Target, a lipocalin-like domain-containing protein from Hymenobacter: MKTLLNTPLLAALLLAGTFAGCEKAGPEVAPAPSRTDLLTEKDWKLAAETVSPAFPTEEGELITDVFAYMPECDRDDLMHFDRAKTCALREGASQCASGPQQFAGTWAFEADDTILRTNLQTLGASSFNVLRLSETTLQLKGIRTIDGVDYTYVYTYAKQ

Starting antibody Fv, numbered sequentially along each chain: VH: EVKLVESGGGLVKPGGSLKLSCAASGFDFEDVWMSWVRQTPEKRLEWVVSISSTPTIDYLDSVKGRFTVSRDNARNILYLQMTSLRSEDTAMYFCARTDGGLFVIEPDDDVWGAGTSVTVSS VL: DVLMTQTPLSLPVSLGDQASISCRSSQTLLYRIGITFLDWFLQKPGQSPKLLIYKASNRASGVPDRFSGSGSGTDFTLKISRVEAEDLGVYYCFQSLYNPNTFGGGTKLEIK

Modelled complex:
Amino acid sequence: MKTLLNTPLLAALLLAGTFAGCEKAGPEVAPAPSRTDLLTEKDWKLAAETVSPAFPTEEGELITDVFAYMPECDRDDLMHFDRAKTCALREGASQCASGPQQFAGTWAFEADDTILRTNLQTLGASSFNVLRLSETTLQLKGIRTIDGVDYTYVYTYAKQ
Amino acid sequence: EVKLVESGGGLVKPGGSLKLSCAASGFDFEDVWMSWVRQTPEKRLEWVVSISSTPTIDYLDSVKGRFTVSRDNARNILYLQMTSLRSEDTAMYFCARTDGGLFVIEPDDDVWGAGTSVTVSS
Amino acid sequence: DVLMTQTPLSLPVSLGDQASISCRSSQTLLYRIGITFLDWFLQKPGQSPKLLIYKASNRASGVPDRFSGSGSGTDFTLKISRVEAEDLGVYYCFQSLYNPNTFGGGTKLEIK
Repeated sequence: MKTLLNTPLLAALLLAGTFAGCEKAGPEVAPAPSRTDLLTEKDWKLAAETVSPAFPTEEGELITDVFAYMPECDRDDLMHFDRAKTCALREGASQCASGPQQFAGTWAFEADDTILRTNLQTLGASSFNVLRLSETTLQLKGIRTIDGVDYTYVYTYAKQ
Repeated sequence: EVKLVESGGGLVKPGGSLKLSCAASGFDFEDVWMSWVRQTPEKRLEWVVSISSTPTIDYLDSVKGRFTVSRDNARNILYLQMTSLRSEDTAMYFCARTDGGLFVIEPDDDVWGAGTSVTVSS
Repeated sequence: DVLMTQTPLSLPVSLGDQASISCRSSQTLLYRIGITFLDWFLQKPGQSPKLLIYKASNRASGVPDRFSGSGSGTDFTLKISRVEAEDLGVYYCFQSLYNPNTFGGGTKLEIK
């Protein structure tokens, strides 16, 4: 162990017995966080959004990188989830147009925590496949049908 | 069968009070947003108030402080307590559930009740 | 408040005609990419309003394919390809993106 190799404490042959006792008295290890713990700990900031197949914009451009296309004021959205099963989507400091600055709602995990369901004011009920949920990243996949075409959206959020 | 049935309407003088009820059946009432919508005698439609399950409540500005929405999720009843009623509150009051989720395969149909009539007149 | 302007106020038709109803909003109803918070309702005589079209172009369950919605941003159209007697009544557009949510003034579809 590097700590033992760094031994200004080895003035202590008397510490050999206490050395064994000190190694027993390590701090209590906290349990690994649950998926609910990970989801509800901090805010989540949108970092990426993609669509497949390529989506035709109103201008006729075919895009797959929705995040790069959207105005800067849409790029700073924050999601927050509470243990009480409430959630909110908040627009950040930059706000694109007049309208609600926050959409409040509810959430639930389903299907052994592989599905995240939300029901947000105005935006309505949505179901997402949870592709990734870690200490740093929340990645969600949703499907939306527009003009008879199924578009897959993938949202990537960074924990704040 | 999904159903919404309003009751509690009537004739009332200005400054009076009424409490409307909406009995819901055939769906998971506690998981949805519920609303009151009114139709004036001129056939204009106005969204009056929405309430979530938690609740989050959004009122039309002209009714704030006079109307109070509440819900009883155990009994599947939506309420609208109206006070300080004015002649412009005269309308047919509808209870409604609307749900057009963004990331679902098929949205649920809207459900509206048949309405209950409120007349505010001297 | 977002103003929703419908034209015409009254639309007399013969059965079998095509009908077209306009709705214009004072603010864009487009949320992000591809989501337009514009709905159409039909109120038949003596009935409550019923959803016809949601999110500008999607038919509600059980709505015949002779109904179609189109438009984006601020300009929207409801079309009926062949008017039937059951289609008569008052049509309302509705926006749900901004508080307060607001309806158009209505368009009465009636027989000539």

All structures and effects on binding are a prediction model's presumably reasonable guesses, not measurements.

## Step 1: heavy 100 and 103, light 33

Heavy Gly100 to Val, heavy Phe103 to Ala and light Ile33 to Trp have a strongly negative predicted effect, so the starting design remains the baseline. The variant cannot be placed reliably. Alanine removes a ring that rests against target Phe128, Arg144, Tyr153 and Tyr155, a plausible cause, though the two bulkier mutations may contribute.

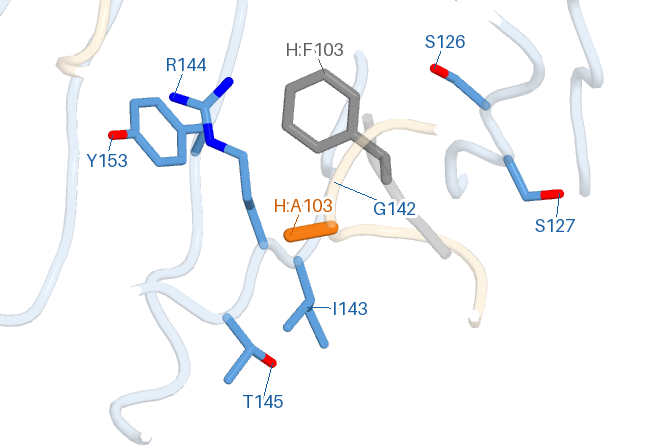
Heavy Phe103 (gray) to Ala (orange), overlaid on the earlier pose, with target residues including Ser126, Arg144 and Tyr153 in blue. Throughout, dashed lines are the polar contacts of just the one model drawn; the text goes by what most predictions agree on, which may be fewer bonds.

## Step 2: light 31 and 37

Light Tyr31 to Arg with light Phe37 to Leu underperforms in silico and is dropped. Both original rings touch target Leu123, and the tyrosine also meets the target's own Phe103. The new pose is uncertain, but this hydrophobic patch may prefer aromatic partners.

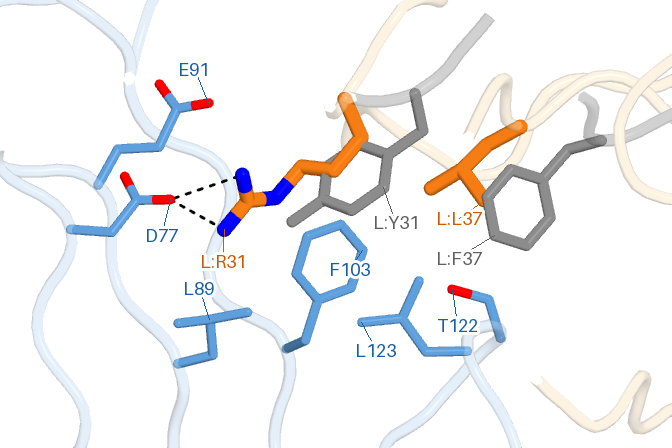
Light Tyr31 to Arg and Phe37 to Leu, with target Phe103, Thr122 and Leu123.

## Step 3: heavy 104, light 30

Heavy Val104 to Asn and light Leu30 to Arg are expected to enhance affinity, and both join the baseline. The old residues only graze the target. Asparagine hydrogen-bonds to target Asn129 and the backbone of Ser127 and Ile143, while arginine forms a salt bridge with target Glu58. Both seem to supply polar partners that the hydrocarbon side chains could not.

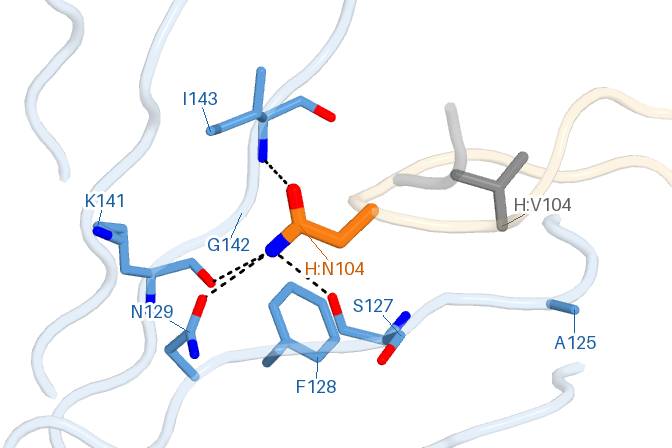
Heavy Val104 to Asn, with target Ser127, Asn129 and Ile143.

## Step 4: heavy 105, light 33 and 34

With heavy Ile105 to Val, light Ile33 to Val and light Gly34 to His, predicted binding is stronger, and all three carry forward. The valines retain most of the earlier packing. Histidine keeps glycine's backbone bond to target Arg144, adds hydrogen bonds to Glu49, Arg144 and Tyr155, and lies against Phe55 and Tyr153. Its polar ring appears to suit this mixed surface, though its contribution is not isolated.

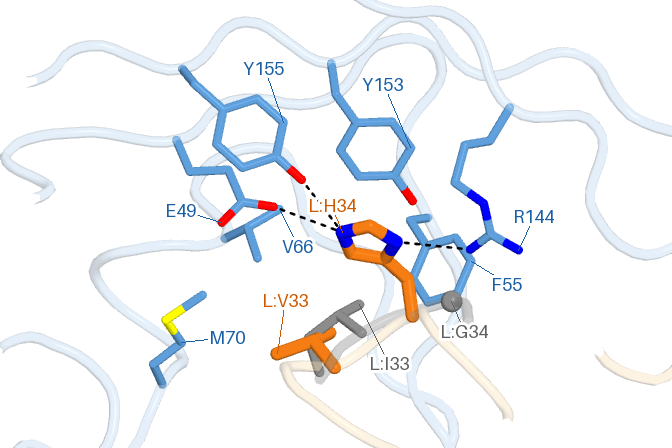
Light Ile33 to Val and Gly34 to His, with target Glu49, Phe55 and Arg144.

## Step 5: heavy 53 and 102, light 30

Heavy Ser53 to Ala, heavy Leu102 to Ala and light Arg30 to Asp are computed to be very unfavorable, and the baseline stands. Heavy Ala102 keeps the backbone bond to target Ala125 but no longer reaches Leu123 or Arg144. Light Asp30 loses contact with target Glu58, perhaps through charge repulsion. The serine had little contact to lose.

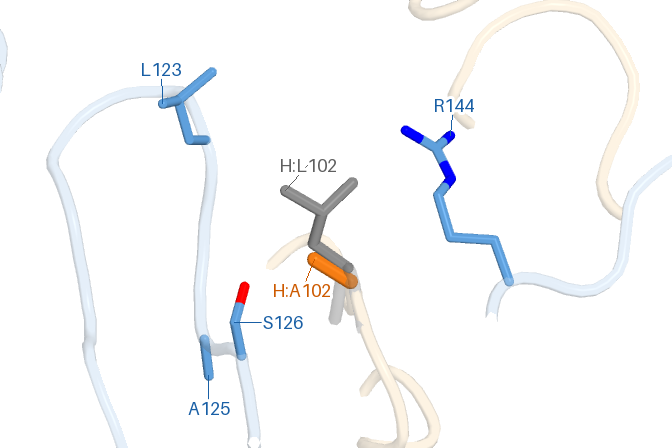
Heavy Leu102 to Ala, with target Leu123, Ala125 and Arg144.

## Step 6: heavy 100 and 103

Heavy Gly100 to Arg with heavy Phe103 to Lys greatly underperforms in silico and is discarded. No reliable pose emerges. Glycine's backbone bond to target Ala125 may leave little room for a side chain, and lysine would replace a well-packed ring with a positive charge near target Arg144.

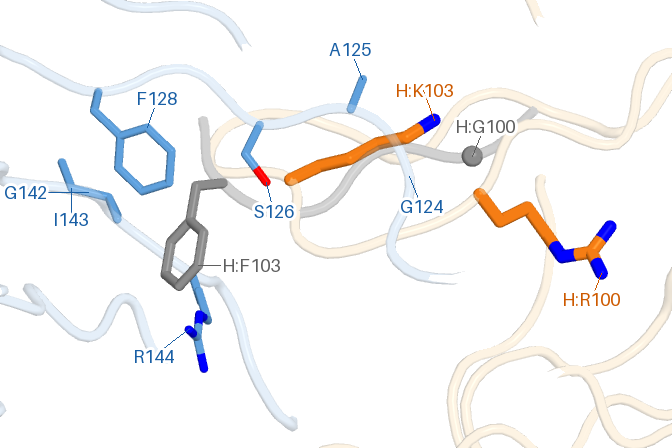
Heavy Gly100 to Arg and Phe103 to Lys, with target Ala125, Phe128 and Arg144.

## Step 7: heavy 103, light 34

Predicted binding is much weaker after heavy Phe103 to Val and light His34 to Ile, so neither is kept. The antibody shifts, and valine holds none of the ring's contacts. Isoleucine still touches target Phe55, but its side chain cannot make histidine's hydrogen bonds.

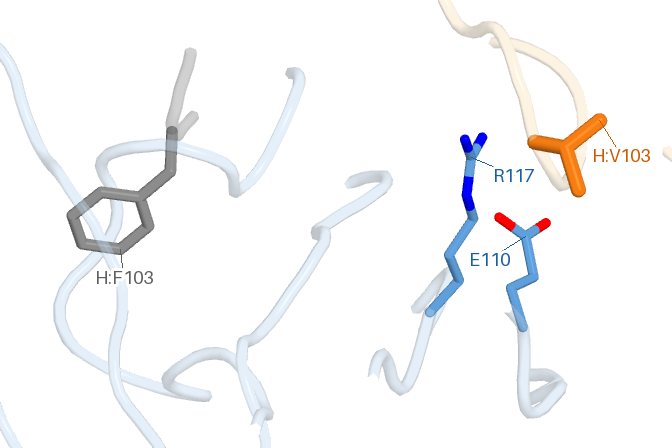
Heavy Phe103 to Val, with the old binder overlaid on the new pose, near target Glu110 and Arg117.

## Step 8: heavy 106, light 101

For heavy Glu106 to Lys and light Asn101 to Tyr, the predicted effect is positive, making this the baseline. Tyrosine reaches target Thr122, where asparagine had no lasting contact, and the backbone of light Ser96 gains a hydrogen bond to that threonine. A few other contacts lapse. Neither residue at heavy 106 engages the target steadily, so contacts do not explain any part it plays.

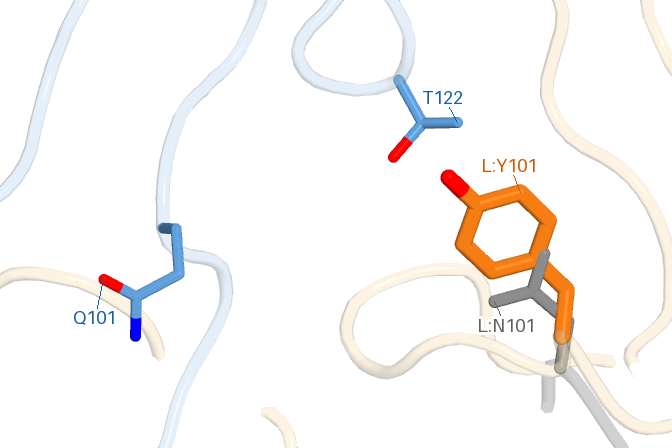
Light Asn101 to Tyr, with target Gln101 and Thr122.

## Step 9: light 58 and 97

Light Asn58 to Asp and light Leu97 to Thr are expected to reduce affinity sharply and are left out. Aspartate trades a hydrogen bond to the backbone of target Thr145 for a salt bridge with Arg144, while threonine gives up packing against target Pro100. The new charge pair apparently cannot offset the losses.

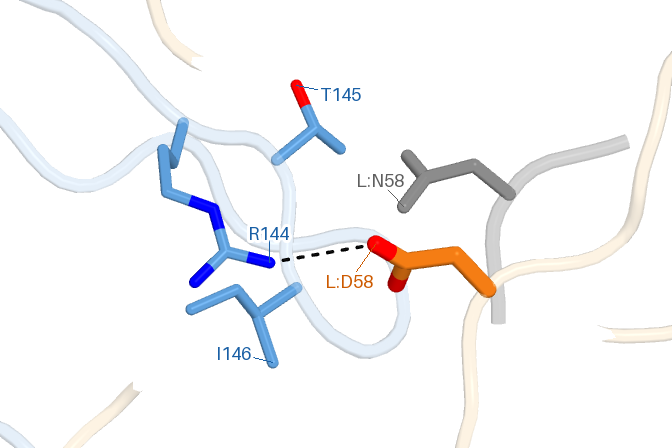
Light Asn58 to Asp, with target Arg144, Thr145 and Ile146.

## Step 10: heavy 102, light 98

Heavy Leu102 to Gly with light Tyr98 to His is computed to be highly unfavorable, leaving the baseline unchanged. Like alanine, glycine preserves the backbone bond to target Ala125 but loses Leu123 and Arg144, and it may also loosen the loop. At light 98, contact moves from target Gly99 to Ser98.

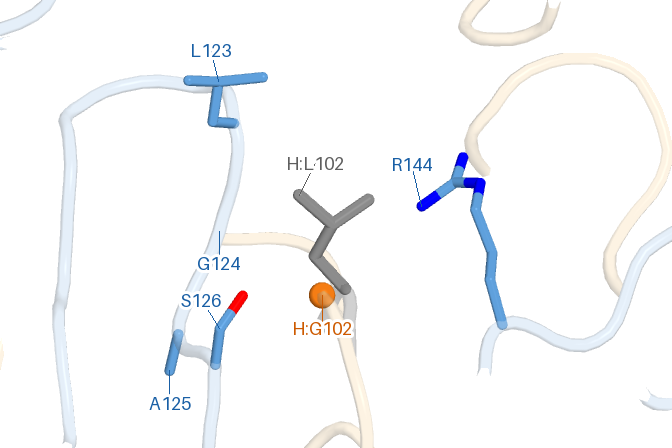
Heavy Leu102 to Gly, with target Leu123, Ala125 and Arg144.

## Step 11: heavy 102, light 96

Heavy Leu102 to Phe and light Ser96 to Phe give far weaker predicted binding and are dropped. Both rings keep the old packing partners, but hydrogen bonds disappear between light 96 and target Thr122, and between heavy Asn104 and target Ser127. Extra bulk at either site may displace its neighbors.

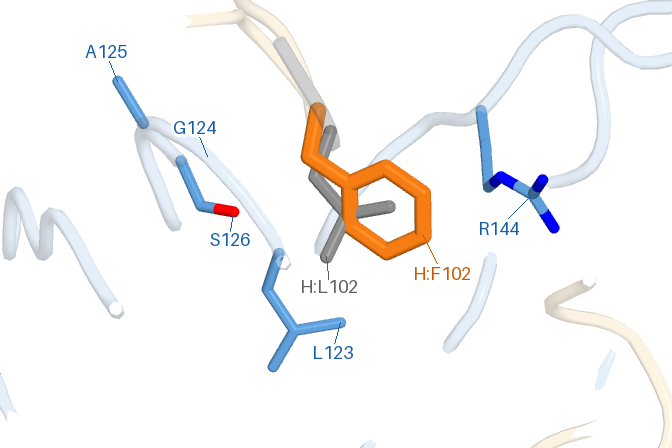
Heavy Leu102 to Phe, with target Leu123, Ala125 and Arg144.

## Step 12: heavy 58, light 97

Heavy Asp58 to Tyr with light Leu97 to Val underperforms badly in silico and is not retained. Heavy 58 only brushes the target either way. The shorter valine nearly loses target Pro100, suggesting, with step 9, that leucine's reach matters. Light Arg32 also loses its salt bridge to target Asp74.

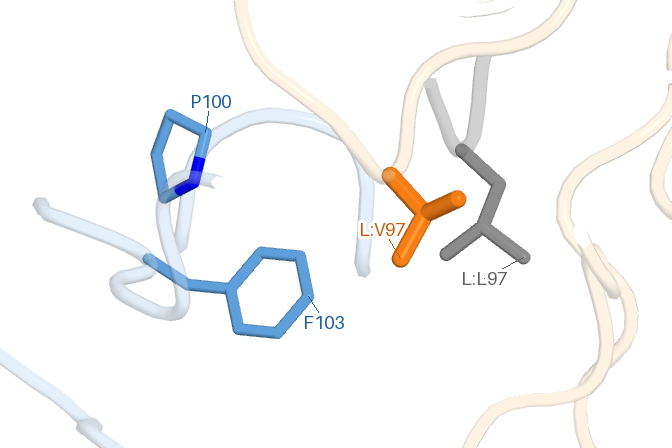
Light Leu97 to Val, with target Pro100 and Phe103.

## Step 13: heavy 33, light 31 and 57

Heavy Trp33 to Tyr, light Tyr31 to Trp and light Ser57 to Gln have a roughly neutral predicted effect, so the baseline stays. Heavy 33 still meets target Gln121, light 31 adds target Leu89 to its partners, and light 57 still bonds to the backbone of target Asp147. Preserving aromatic or polar character seems tolerated here.

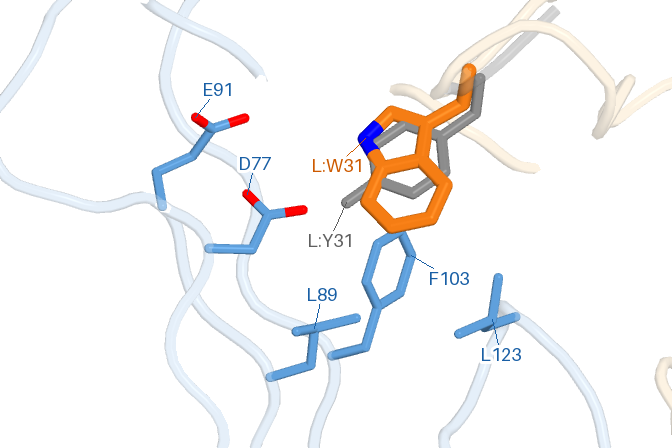
Light Tyr31 to Trp, with target Leu89, Phe103 and Leu123.

## Step 14: heavy 103, light 32

Heavy Phe103 to Arg and light Arg32 to Leu are expected to reduce affinity greatly, and both are discarded. The new arginine only skims the surface the ring occupied. Leucine still touches target Asp74 but, being uncharged, forfeits the salt bridges to Asp74, Asp77 and Glu91.

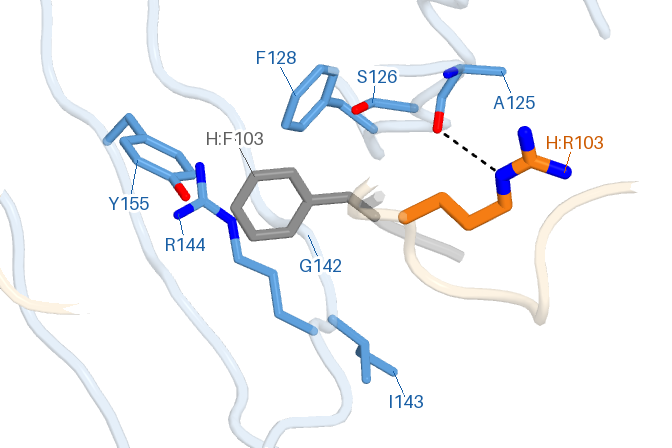
Heavy Phe103 to Arg, with target Ser126, Ile143 and Arg144.

## Step 15: heavy 104, light 33 and 34

With heavy Asn104 to Gly, light Val33 to Ile and light His34 to Phe, the predicted effect is strongly negative, and none is kept. The pose moves, and glycine loses the bonds to target Ser127 and Ile143. Phenylalanine lies against target Arg144 and Tyr153 without histidine's hydrogen bonds, suggesting that a ring alone is insufficient.

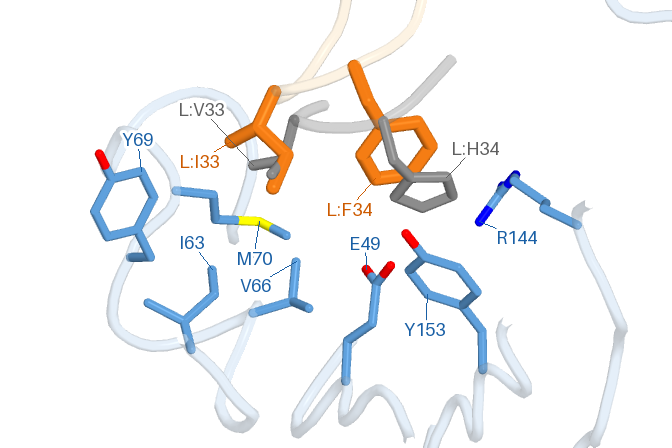
Light His34 to Phe and Val33 to Ile, with target Val66, Arg144 and Tyr153.

## What the predictions favor

The best design combines steps 3, 4 and 8 and far outperforms the start in silico: VH: EVKLVESGGGLVKPGGSLKLSCAASGFDFEDVWMSWVRQTPEKRLEWVVSISSTPTIDYLDSVKGRFTVSRDNARNILYLQMTSLRSEDTAMYFCARTDGGLFNVKPDDDVWGAGTSVTVSS VL: DVLMTQTPLSLPVSLGDQASISCRSSQTLRYRVHITFLDWFLQKPGQSPKLLIYKASNRASGVPDRFSGSGSGTDFTLKISRVEAEDLGVYYCFQSLYNPYTFGGGTKLEIK

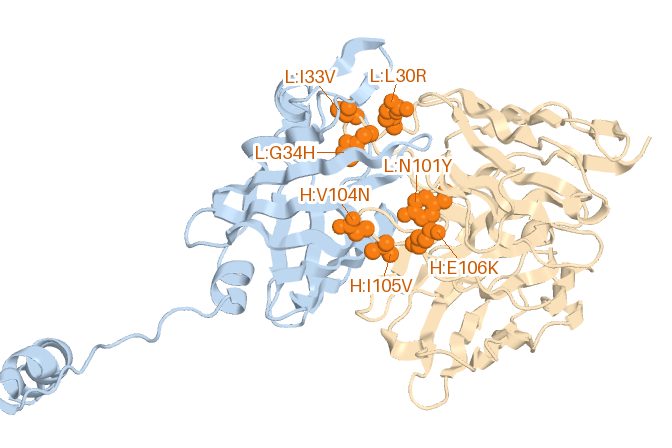
The final complex, with the target pale blue, the binder pale orange and mutated side chains as orange spheres.

Because every step changes several residues, individual preferences are inferred. In heavy CDR3, the predictions favor a small Gly100, a medium-sized hydrophobic Leu102, an aromatic Phe103 and a hydrogen-bonding Asn104, set against the target strands around Ala125 and Ile143.

In light CDR1, they favor Arg30 and Arg32 facing acidic residues, aromatics at 31 and 37, a compact hydrophobic Val33, and His34 for both packing and hydrogen bonds. Light Leu97 and Tyr101 extend the interface to target Pro100 and Thr122.

The predictions argue against shrinking or charging heavy Phe103, resizing heavy Leu102, enlarging heavy Gly100, shortening light Leu97, or removing the polar groups of heavy Asn104 and light Arg30, Arg32 and His34.